# Editing a nanobody against the enterocin A immunity protein

This site on the enterocin A immunity protein poses a problem of mixed chemistry. Its largely helical surface sets aromatic and aliphatic side chains among amides and charges. A binder must cover the nonpolar parts while offering partners to the polar groups it takes out of water.

Target sequence: MIKEDLQQTVHELFNSLSKSDSTEYQEILEVLQKVYLRLQKDESVEALANRLANFIYFKAYTEKIHFTKDQDKMIQKISSIGKYAGLNGSYRADYGDKSQF

Starting nanobody (VHH): QVQLVETGGGLVQPGGSLRLSCTASGFTFQFKNMHWVRQAPGKGLEWLSSINALTGEKSYADSVKGRFTISRDNAKNTLYLQMNSLQPDDTAVYFCARSNGFDEPLEDLYWGQGTQVTVSS

The two are predicted to dock like this:
């Protein structure tokens, strides 16, 4: 199921990034926690995945955050789930703003 | 510097209750899975309970299930263990511990100094 797939991937990415005590992942980790809580509610899974993927890529680009190959695969899976929302023109000007979560 | 400081231990009669606290510093507490472990005199380490940082899921060893409750307050960087129906076999040094990842061995966790709990008449 798409919801369960997103929940699993968010959990795996959180576990992977949280191994580091580095502060570079802190905003991403905060957003992953918020997304996990929102997924327990009745929200559009695809729209949430799209916002999450866009947030992560924007932060990585602007703050020069590097991911491992496995972490990149997890982010790509989140992005692919979000593509369903993208069919409705889901570009958001608030990329990188954690308040959208 | 990572620090974990346990408090709340002491002497209690069988059937009594204690609440342990563990104050964390030197890391982002809210992102780390946290655990309670004990070591009885002359015995090895026994895992008691864990709380997951992402899911909030709590897990317990069979020996304490139904009697002990783990909780955390991320705003206070504090982990708790409520212990009810204490018996002499619960006498041990109690440690809080943090893990960096999933499924880490107990010996790889970061440990506090521990607090003594003694259950005796």
């Amino acid at each position: 199921m798409i919801k369960e797939d997103l929940q699993q991937t968010v959990h795996e990415l959180f576990n992977s990034l949280s191994k580091s005590d580095s502060t570079e992942y802190q905003e991403i980790l905060e957003v992953l926690q918020k997304v996990y809580l929102r997924l327990q509610k009745d929200e559009s899974v695809e729209a949430l995945a799209n916002r999450l993927a866009n947030f992560i890529y924007f932060k990585a680009y602007t703050e020069k955050i590097h991911f491992t190959k496995d972490q990149d695969k997890m982010i790509q899976k989140i992005s692919s789930i979000g593509k369903y929302a993208g069919l409705n023109g889901s570009y958001r000007a608030d990329y990188g703003d954690k308040s959208q979560f | 510097q990572v620090q974990l400081v346990e408090t709340g231990g002491g002497l209690v009669q069988p059937g009594g209750s204690l609440r342990l606290s563990c104050t964390a510093s030197g890391f982002t507490f809210q992102f780390k899975n946290m655990h309670w472990v004990r070591q009885a005199p002359g015995k090895g380490l026994e895992w008691l309970s864990s709380i997951n940082a992402l899911t909030g899921e709590k897990s317990y060893a069979d020996s304490v299930k139904g009697r002990f409750t783990i909780s955390r307050d991320n705003a206070k960087n504090t982990l708790y263990l409520q212990m009810n129906s204490l018996q002499p076999d619960d006498t041990a040094v109690y440690f809080c511990a943090r893990s960096n990842g999933f499924d880490e061995p107990l010996e790889d966790l970061y440990w506090g100094q521990g607090t003594q709990v003694t259950v005796s008449s």

The structures and binding outcomes here all come from computation, not measurement. Residues are numbered sequentially along each chain, not by an antibody scheme. Each round edits the nanobody's binding loops (CDR1 to CDR3) in the working design, meaning the best so far, and is judged against it.

## Round 1: phenylalanine 31 to histidine, glycine 101 to asparagine

Phe31 in CDR1 packs against target Phe14, Gln26, Leu29, Glu30 and Gln33, while Gly101 in CDR3 grazes target Lys19. In the prediction, the pair appears highly detrimental to binding and is dropped. No reliable pose emerges. Histidine may be too polar for this patch, but losing glycine's flexibility could also matter.

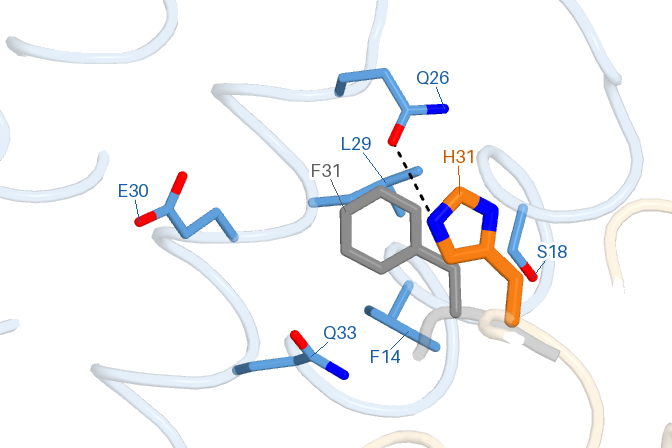
Phenylalanine 31 to histidine (old side chain gray, new orange), with target Phe14, Leu29 and Gln33 in blue. Each close-up shows one of several predicted models, with close polar atoms joined by dashes; a bond that most other predictions lack is treated as absent in the text.

## Round 2: phenylalanine 31 to histidine, lysine 32 to asparagine

Next to Phe31 and its packing site, binder Lys32 forms a salt bridge with target Asp21 and a hydrogen bond to the backbone of target Ser18. Swapped into the working design, these edits sharply impair predicted binding and are discarded. The variant cannot be placed confidently, perhaps because nonpolar packing and a charge pair suffer together.

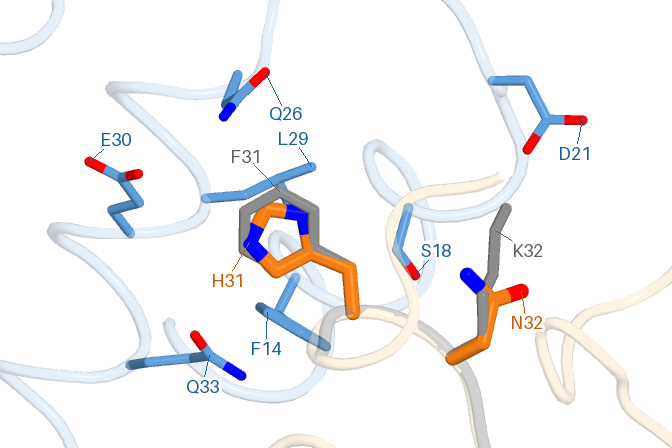
Phenylalanine 31 to histidine and lysine 32 to asparagine, overlaid on the earlier pose with target Phe14, Ser18 and Asp21.

## Round 3: leucine 54 to histidine, asparagine 100 to tryptophan

Leu54 in CDR2 rests against target His11, Phe14, Gln33 and Tyr36. Asn100 in CDR3 brushes target Asn15, Ser18 and Lys19. In this variant, the modelled bond with the target is far weaker than in the working design, which stands. With no dependable pose, added polarity at 54 and added bulk at 100 are both plausible causes.

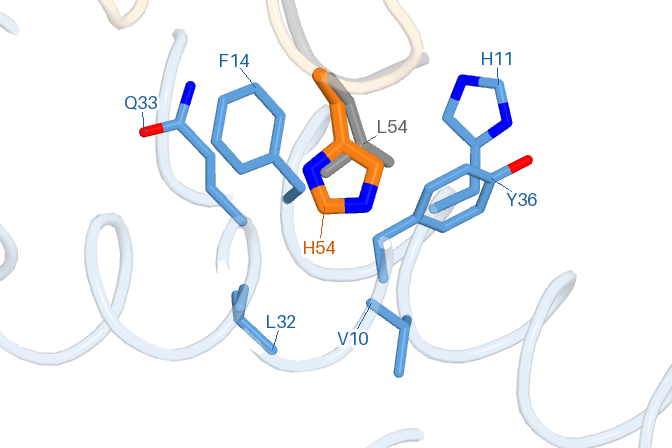
Leucine 54 to histidine, overlaid on the earlier pose with target His11, Phe14 and Tyr36.

## Round 4: asparagine 52 to leucine

Asn52 in CDR2 only just reaches target His11. With leucine there, the binder's predicted hold loosens, so asparagine stays. The pose is uncertain, and so faint an original contact does not explain the loss.

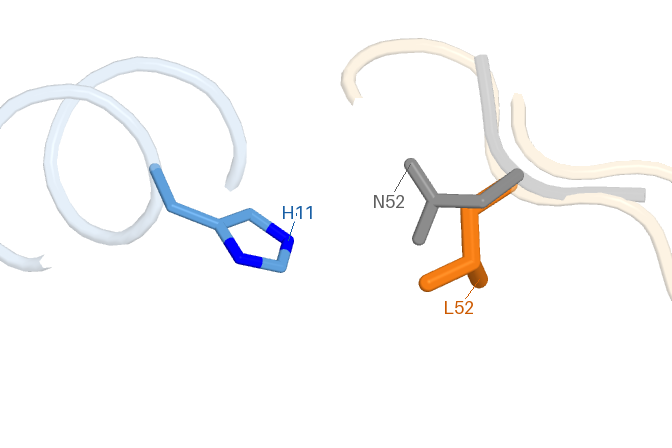
Asparagine 52 to leucine, with target His11.

## Round 5: glutamine 30 to arginine

Gln30 in CDR1 hydrogen-bonds to target Gln33 through both backbone and side chain. Should arginine be adopted, the target is expected to be held more weakly, so the edit is set aside. No trustworthy pose results, though the longer, charged side chain may fit less well than an amide.

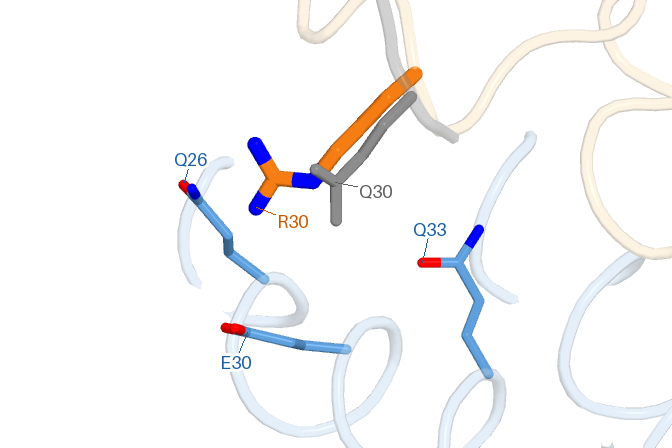
Glutamine 30 to arginine, with target Gln26, Glu30 and Gln33.

## Round 6: phenylalanine 31 to methionine, alanine 53 to tyrosine

Binder Phe31 and Ala53 both touch target Phe14, and the alanine, in CDR2, hydrogen-bonds through its backbone to target Gln33. The pair appears very harmful to computed binding and is not kept. The model settles on no clear pose. Methionine lacks a flat packing face, and tyrosine may overfill the alanine's space.

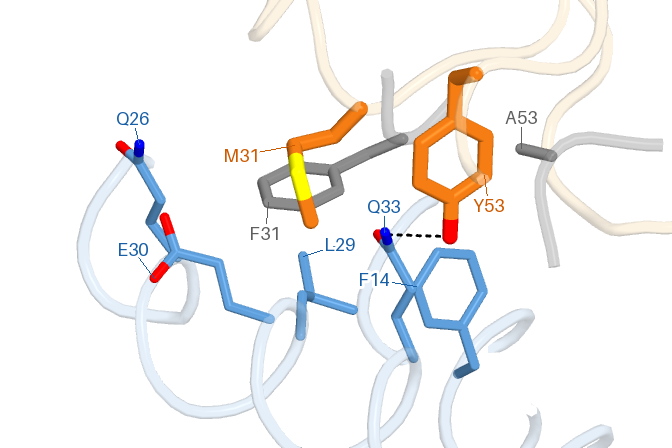
Phenylalanine 31 to methionine and alanine 53 to tyrosine, with target Phe14, Leu29 and Gln33.

## Round 7: arginine 98 to glycine, asparagine 100 to histidine

In CDR3, Arg98 makes a salt bridge with target Asp21, and Asn100 skims target Asn15, Ser18 and Lys19. Put into the working design, the edits greatly impair modelled binding and are rejected. No firm pose is found. Removing the salt bridge is a likely cost, though histidine's share is unknown.

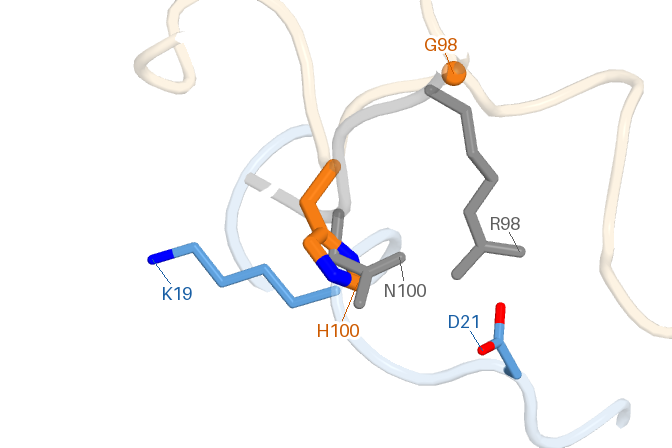
Arginine 98 to glycine and asparagine 100 to histidine, with target Lys19 and Asp21.

## Round 8: asparagine 100 to aspartate, phenylalanine 102 to tyrosine

Both CDR3 residues lightly touch target Asn15, and Asn100 also reaches target Ser18 and Lys19. In this variant, the predicted bond with the target is stronger than in the working design, and both edits are carried forward.

Asp100 grazes target Lys19, while Tyr102 has no consistent contact. Opposite charges attract even without close packing, so the aspartate may help, but the edits cannot be separated.

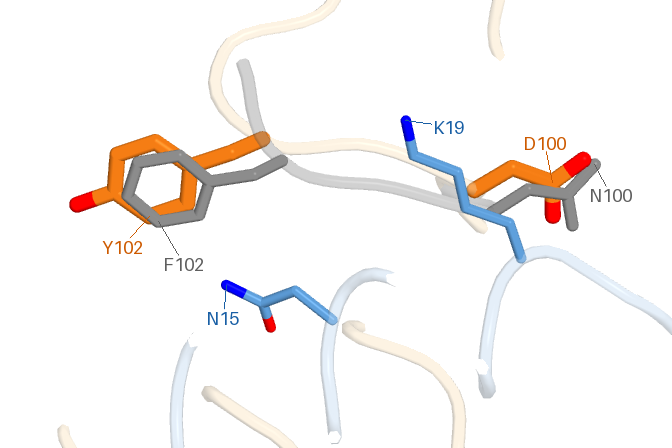
Asparagine 100 to aspartate and phenylalanine 102 to tyrosine, with target Asn15 and Lys19.

## Round 9: glutamine 30 to arginine

Binder Gln30 now bonds to target Gln33 through its backbone alone. With arginine, the computed hold loosens, and glutamine remains. Arg30 keeps that bond and adds a salt bridge to target Glu30, so the contacts do not explain the decline. In general, a salt bridge need not repay the cost of taking its charges out of water.

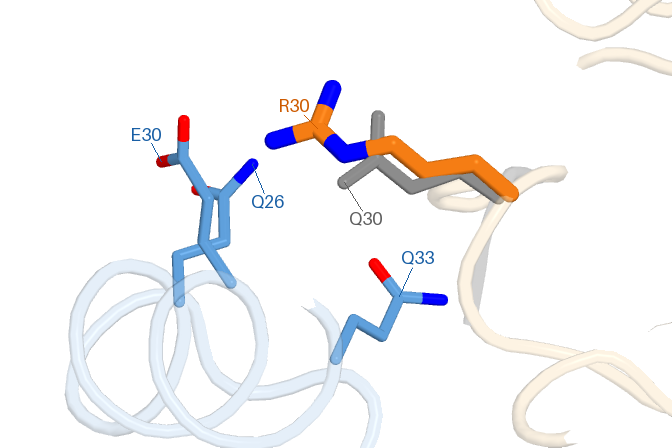
Glutamine 30 to arginine, with target Gln26, Glu30 and Gln33.

## Round 10: phenylalanine 31 to glutamate, alanine 53 to leucine

Binder Phe31 and Ala53 share target Phe14, and Phe31 also lies against target Leu29 and Glu30. Should these edits be adopted, the target is predicted to be held far more weakly, so neither is. The pose is unresolved. Glutamate would probably bury a charge near another acid, and leucine may crowd its neighbours.

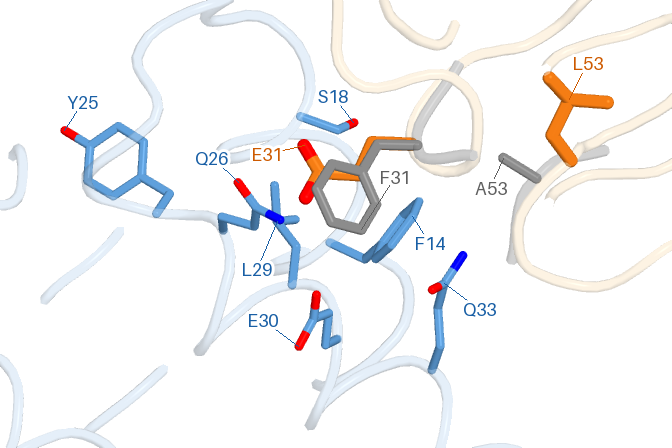
Phenylalanine 31 to glutamate and alanine 53 to leucine, overlaid on the earlier pose with target Phe14, Leu29 and Glu30.

## Round 11: lysine 32 to aspartate

Binder Lys32 pairs with target Asp21 and now hydrogen-bonds to the target backbone at Ser18 and Lys19. Aspartate appears severely detrimental to predicted binding and is dropped. There is no convincing pose, but this lone edit isolates the position. Aspartate likely repels target Asp21, and it cannot donate hydrogen bonds to backbone carbonyls.

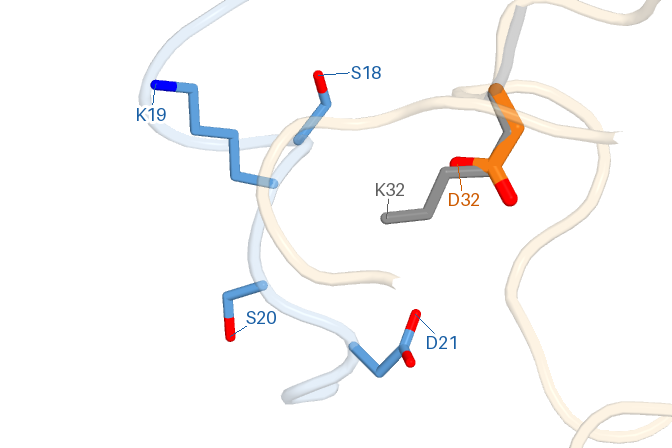
Lysine 32 to aspartate, overlaid on the earlier pose with target Ser18, Lys19 and Asp21.

## Round 12: threonine 28 to proline

Thr28 in CDR1 has no lasting contact with the target. Swapped into the working design, proline boosts modelled binding and is kept. Pro28 packs against Asp21, which lies in a target loop. Because proline restricts its own backbone, it may also steady CDR1 in a shape suited to binding.

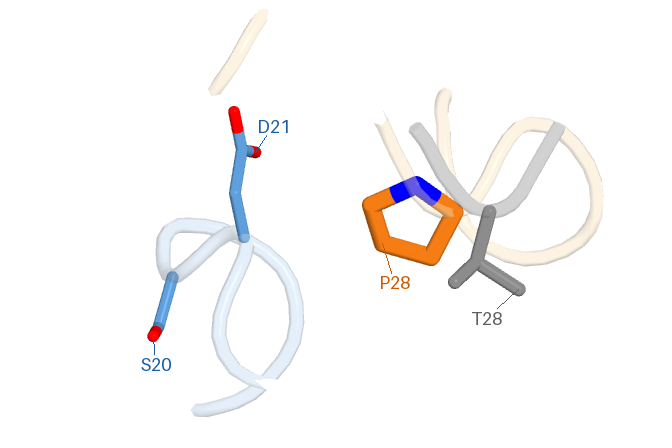
Threonine 28 to proline, with target Ser20 and Asp21.

## Round 13: leucine 54 to lysine, arginine 98 to phenylalanine

Binder Leu54 sits among target His11, Phe14, Gln33 and Tyr36, and binder Arg98 pairs with target Asp21. In this variant, the computed bond is much weaker than in the working design, which is retained. No reliable pose forms. Either mismatch could be responsible: a charge among aromatic rings, or a nonpolar ring facing an acid.

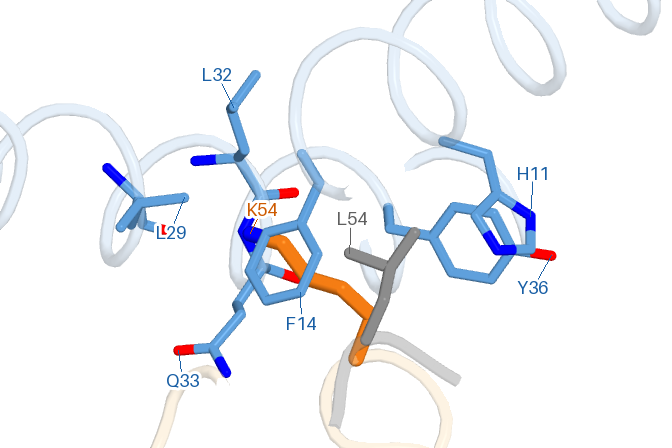
Leucine 54 to lysine, overlaid on the earlier pose with target His11, Phe14 and Tyr36.

## Round 14: tyrosine 102 to aspartate, proline 105 to serine

In CDR3, Tyr102 now brushes target His11 and Asn15, while Pro105 makes no regular contact. With these edits, the predicted hold tightens, and both join the working design.

Asp102 hydrogen-bonds to target His11 and Asn15, although binder Lys32 loses its bond to the backbone of target Lys19. A short carboxylate plausibly meets these donors better than a bulky ring. Ser105 finds no steady partner but could contribute through loop shape.

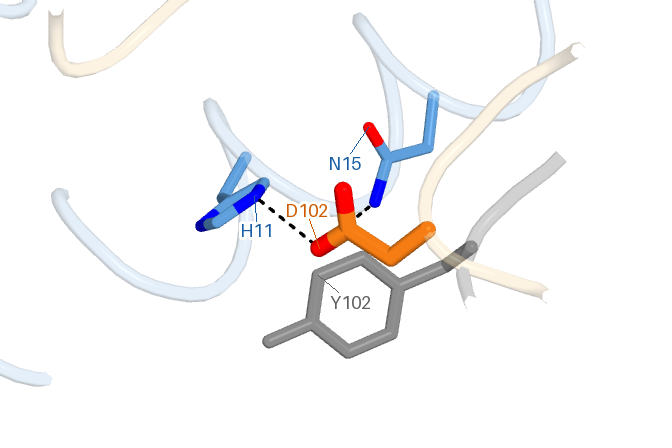
Tyrosine 102 to aspartate, with target His11 and Asn15.

## Round 15: proline 28 to lysine, aspartate 100 to tyrosine

Binder Pro28 rests on target Asp21. Binder Asp100 now packs against target Lys19, close to the like charge of that same Asp21. Should the pair be adopted, the target is expected to be held much more weakly, so it is discarded.

Lys28 hydrogen-bonds to target Gln26, and Tyr100 still lies against target Lys19. Losing proline's packing and rigidity, aspartate's attraction to the lysine, or both may outweigh any relief from repulsion.

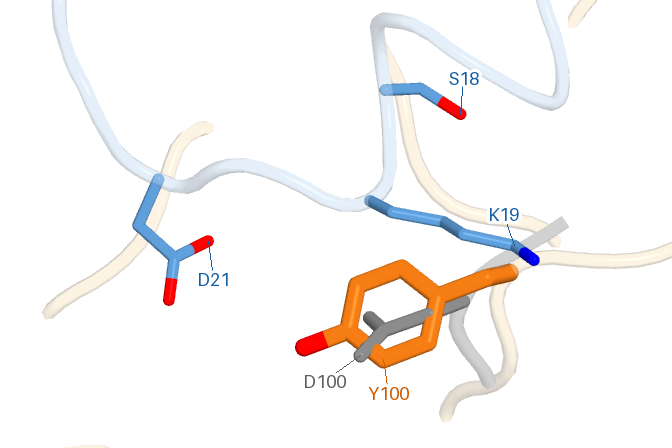
Aspartate 100 to tyrosine, with target Ser18, Lys19 and Asp21.

## Round 16: leucine 54 to valine, aspartate 102 to asparagine

Binder Leu54 contacts target His11, Phe14, Gln33 and Tyr36, while binder Asp102 bonds to target His11 and Asn15. The pair appears strongly detrimental to modelled binding and is rejected. The pose is in doubt. Valine may be too short for the patch, and neutral asparagine may accept hydrogen bonds less strongly.

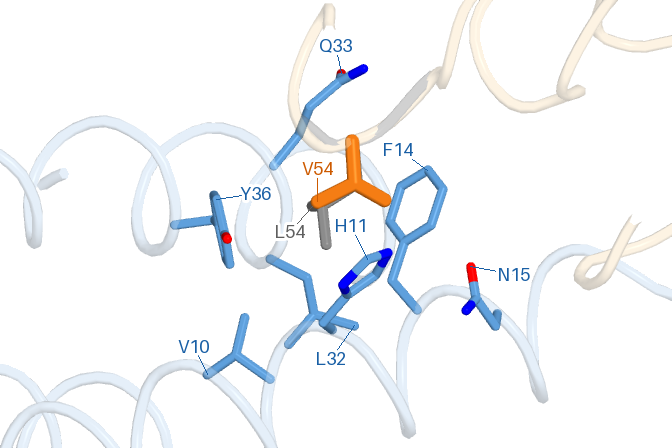
Leucine 54 to valine, with target His11, Phe14 and Tyr36.

## Round 17: phenylalanine 31 to tryptophan

Binder Phe31 lies against target Phe14, Gln26, Leu29, Glu30 and Gln33. Placed in the working design, tryptophan greatly impairs predicted binding, so phenylalanine stays.

Trp31 keeps most of the packing and hydrogen-bonds to target Gln26, and binder Lys32 regains the backbone of target Lys19. However, target Gln33 loses both its packing with position 31 and its bond to the backbone of binder Gln30. The larger ring probably shifts CDR1.

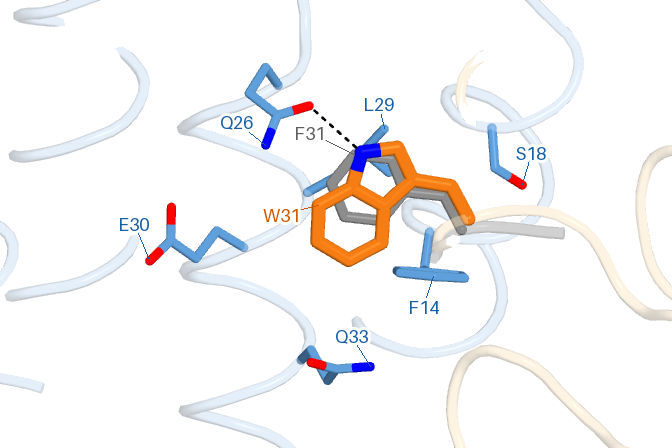
Phenylalanine 31 to tryptophan, with target Phe14, Gln26 and Gln33.

## Round 18: glutamate 57 to serine, aspartate 100 to asparagine

Glu57 in CDR2 has no stable contact, and binder Asp100 lies against target Lys19, near target Asp21. With these edits, the modelled hold loosens, and neither is kept. Ser57 finds no steady partner, and Asn100 preserves the packing. Each edit removes a negative charge, so weaker electrostatic attraction is possible.

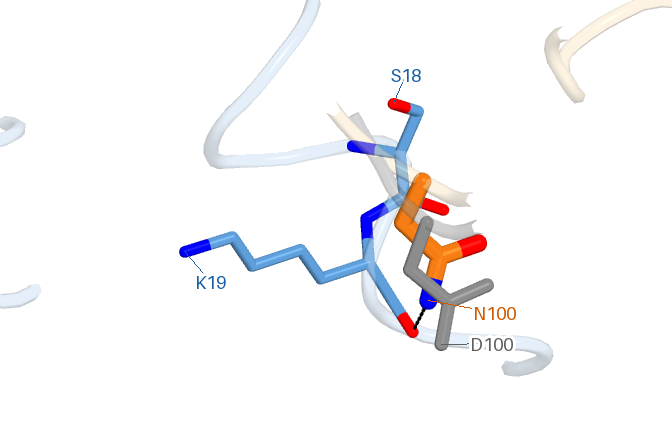
Aspartate 100 to asparagine, with target Ser18 and Lys19.

## Round 19: lysine 32 to arginine, arginine 98 to aspartate

Binder Lys32 and Arg98 both form salt bridges with target Asp21, and the lysine also bonds to the backbone of target Ser18. With both replaced, the predicted hold loosens greatly, and the working design stands. No credible pose emerges. Asp98 would likely repel target Asp21, while Arg32 keeps its charge but may fit differently.

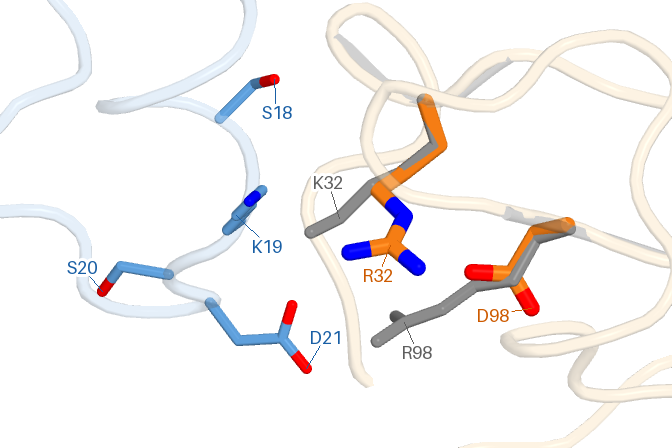
Lysine 32 to arginine and arginine 98 to aspartate, overlaid on the earlier pose with target Ser18 and Asp21.

## The final design

The best design comes from round 14. It differs from the start by threonine 28 to proline, asparagine 100 to aspartate, phenylalanine 102 to aspartate and proline 105 to serine. It is predicted to bind far better than the start, with moderate confidence in the modelled interface.

Final sequence: QVQLVETGGGLVQPGGSLRLSCTASGFPFQFKNMHWVRQAPGKGLEWLSSINALTGEKSYADSVKGRFTISRDNAKNTLYLQMNSLQPDDTAVYFCARSDGDDESLEDLYWGQGTQVTVSS

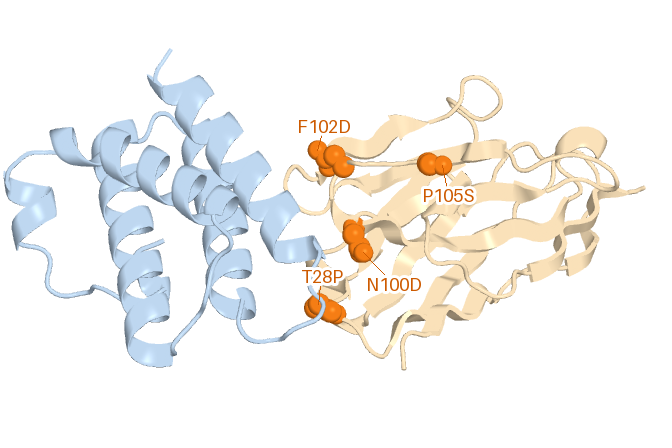
The whole final complex, with the target pale blue, the binder pale orange and side chains that differ from the start as orange spheres.

## What this target wants from a binder

The predictions favor a closely fitted nonpolar core around target Phe14, made of binder Phe31, Ala53 and Leu54, with binder Thr55 against target Tyr36. The backbones of binder Gln30 and Ala53 hold target Gln33. Every variant that changes size or polarity at 31, 53 or 54 fares far worse, although only tryptophan at 31 is tested alone.

At target Asp21, the predictions favor positive charges at binder positions 32 and 98, with proline packing from 28. Further along CDR3 they favor designs with short acids, Asp100 beside target Lys19 and Asp102 bonding to target His11 and Asn15, though that evidence comes from paired edits.

They argue against bulk or charge in the core, against removing the positive charges facing target Asp21, and against arginine at binder position 30 or leucine at 52. An extra salt bridge or hydrogen bond is not enough by itself: the favored designs leave the core intact and change the loops around it.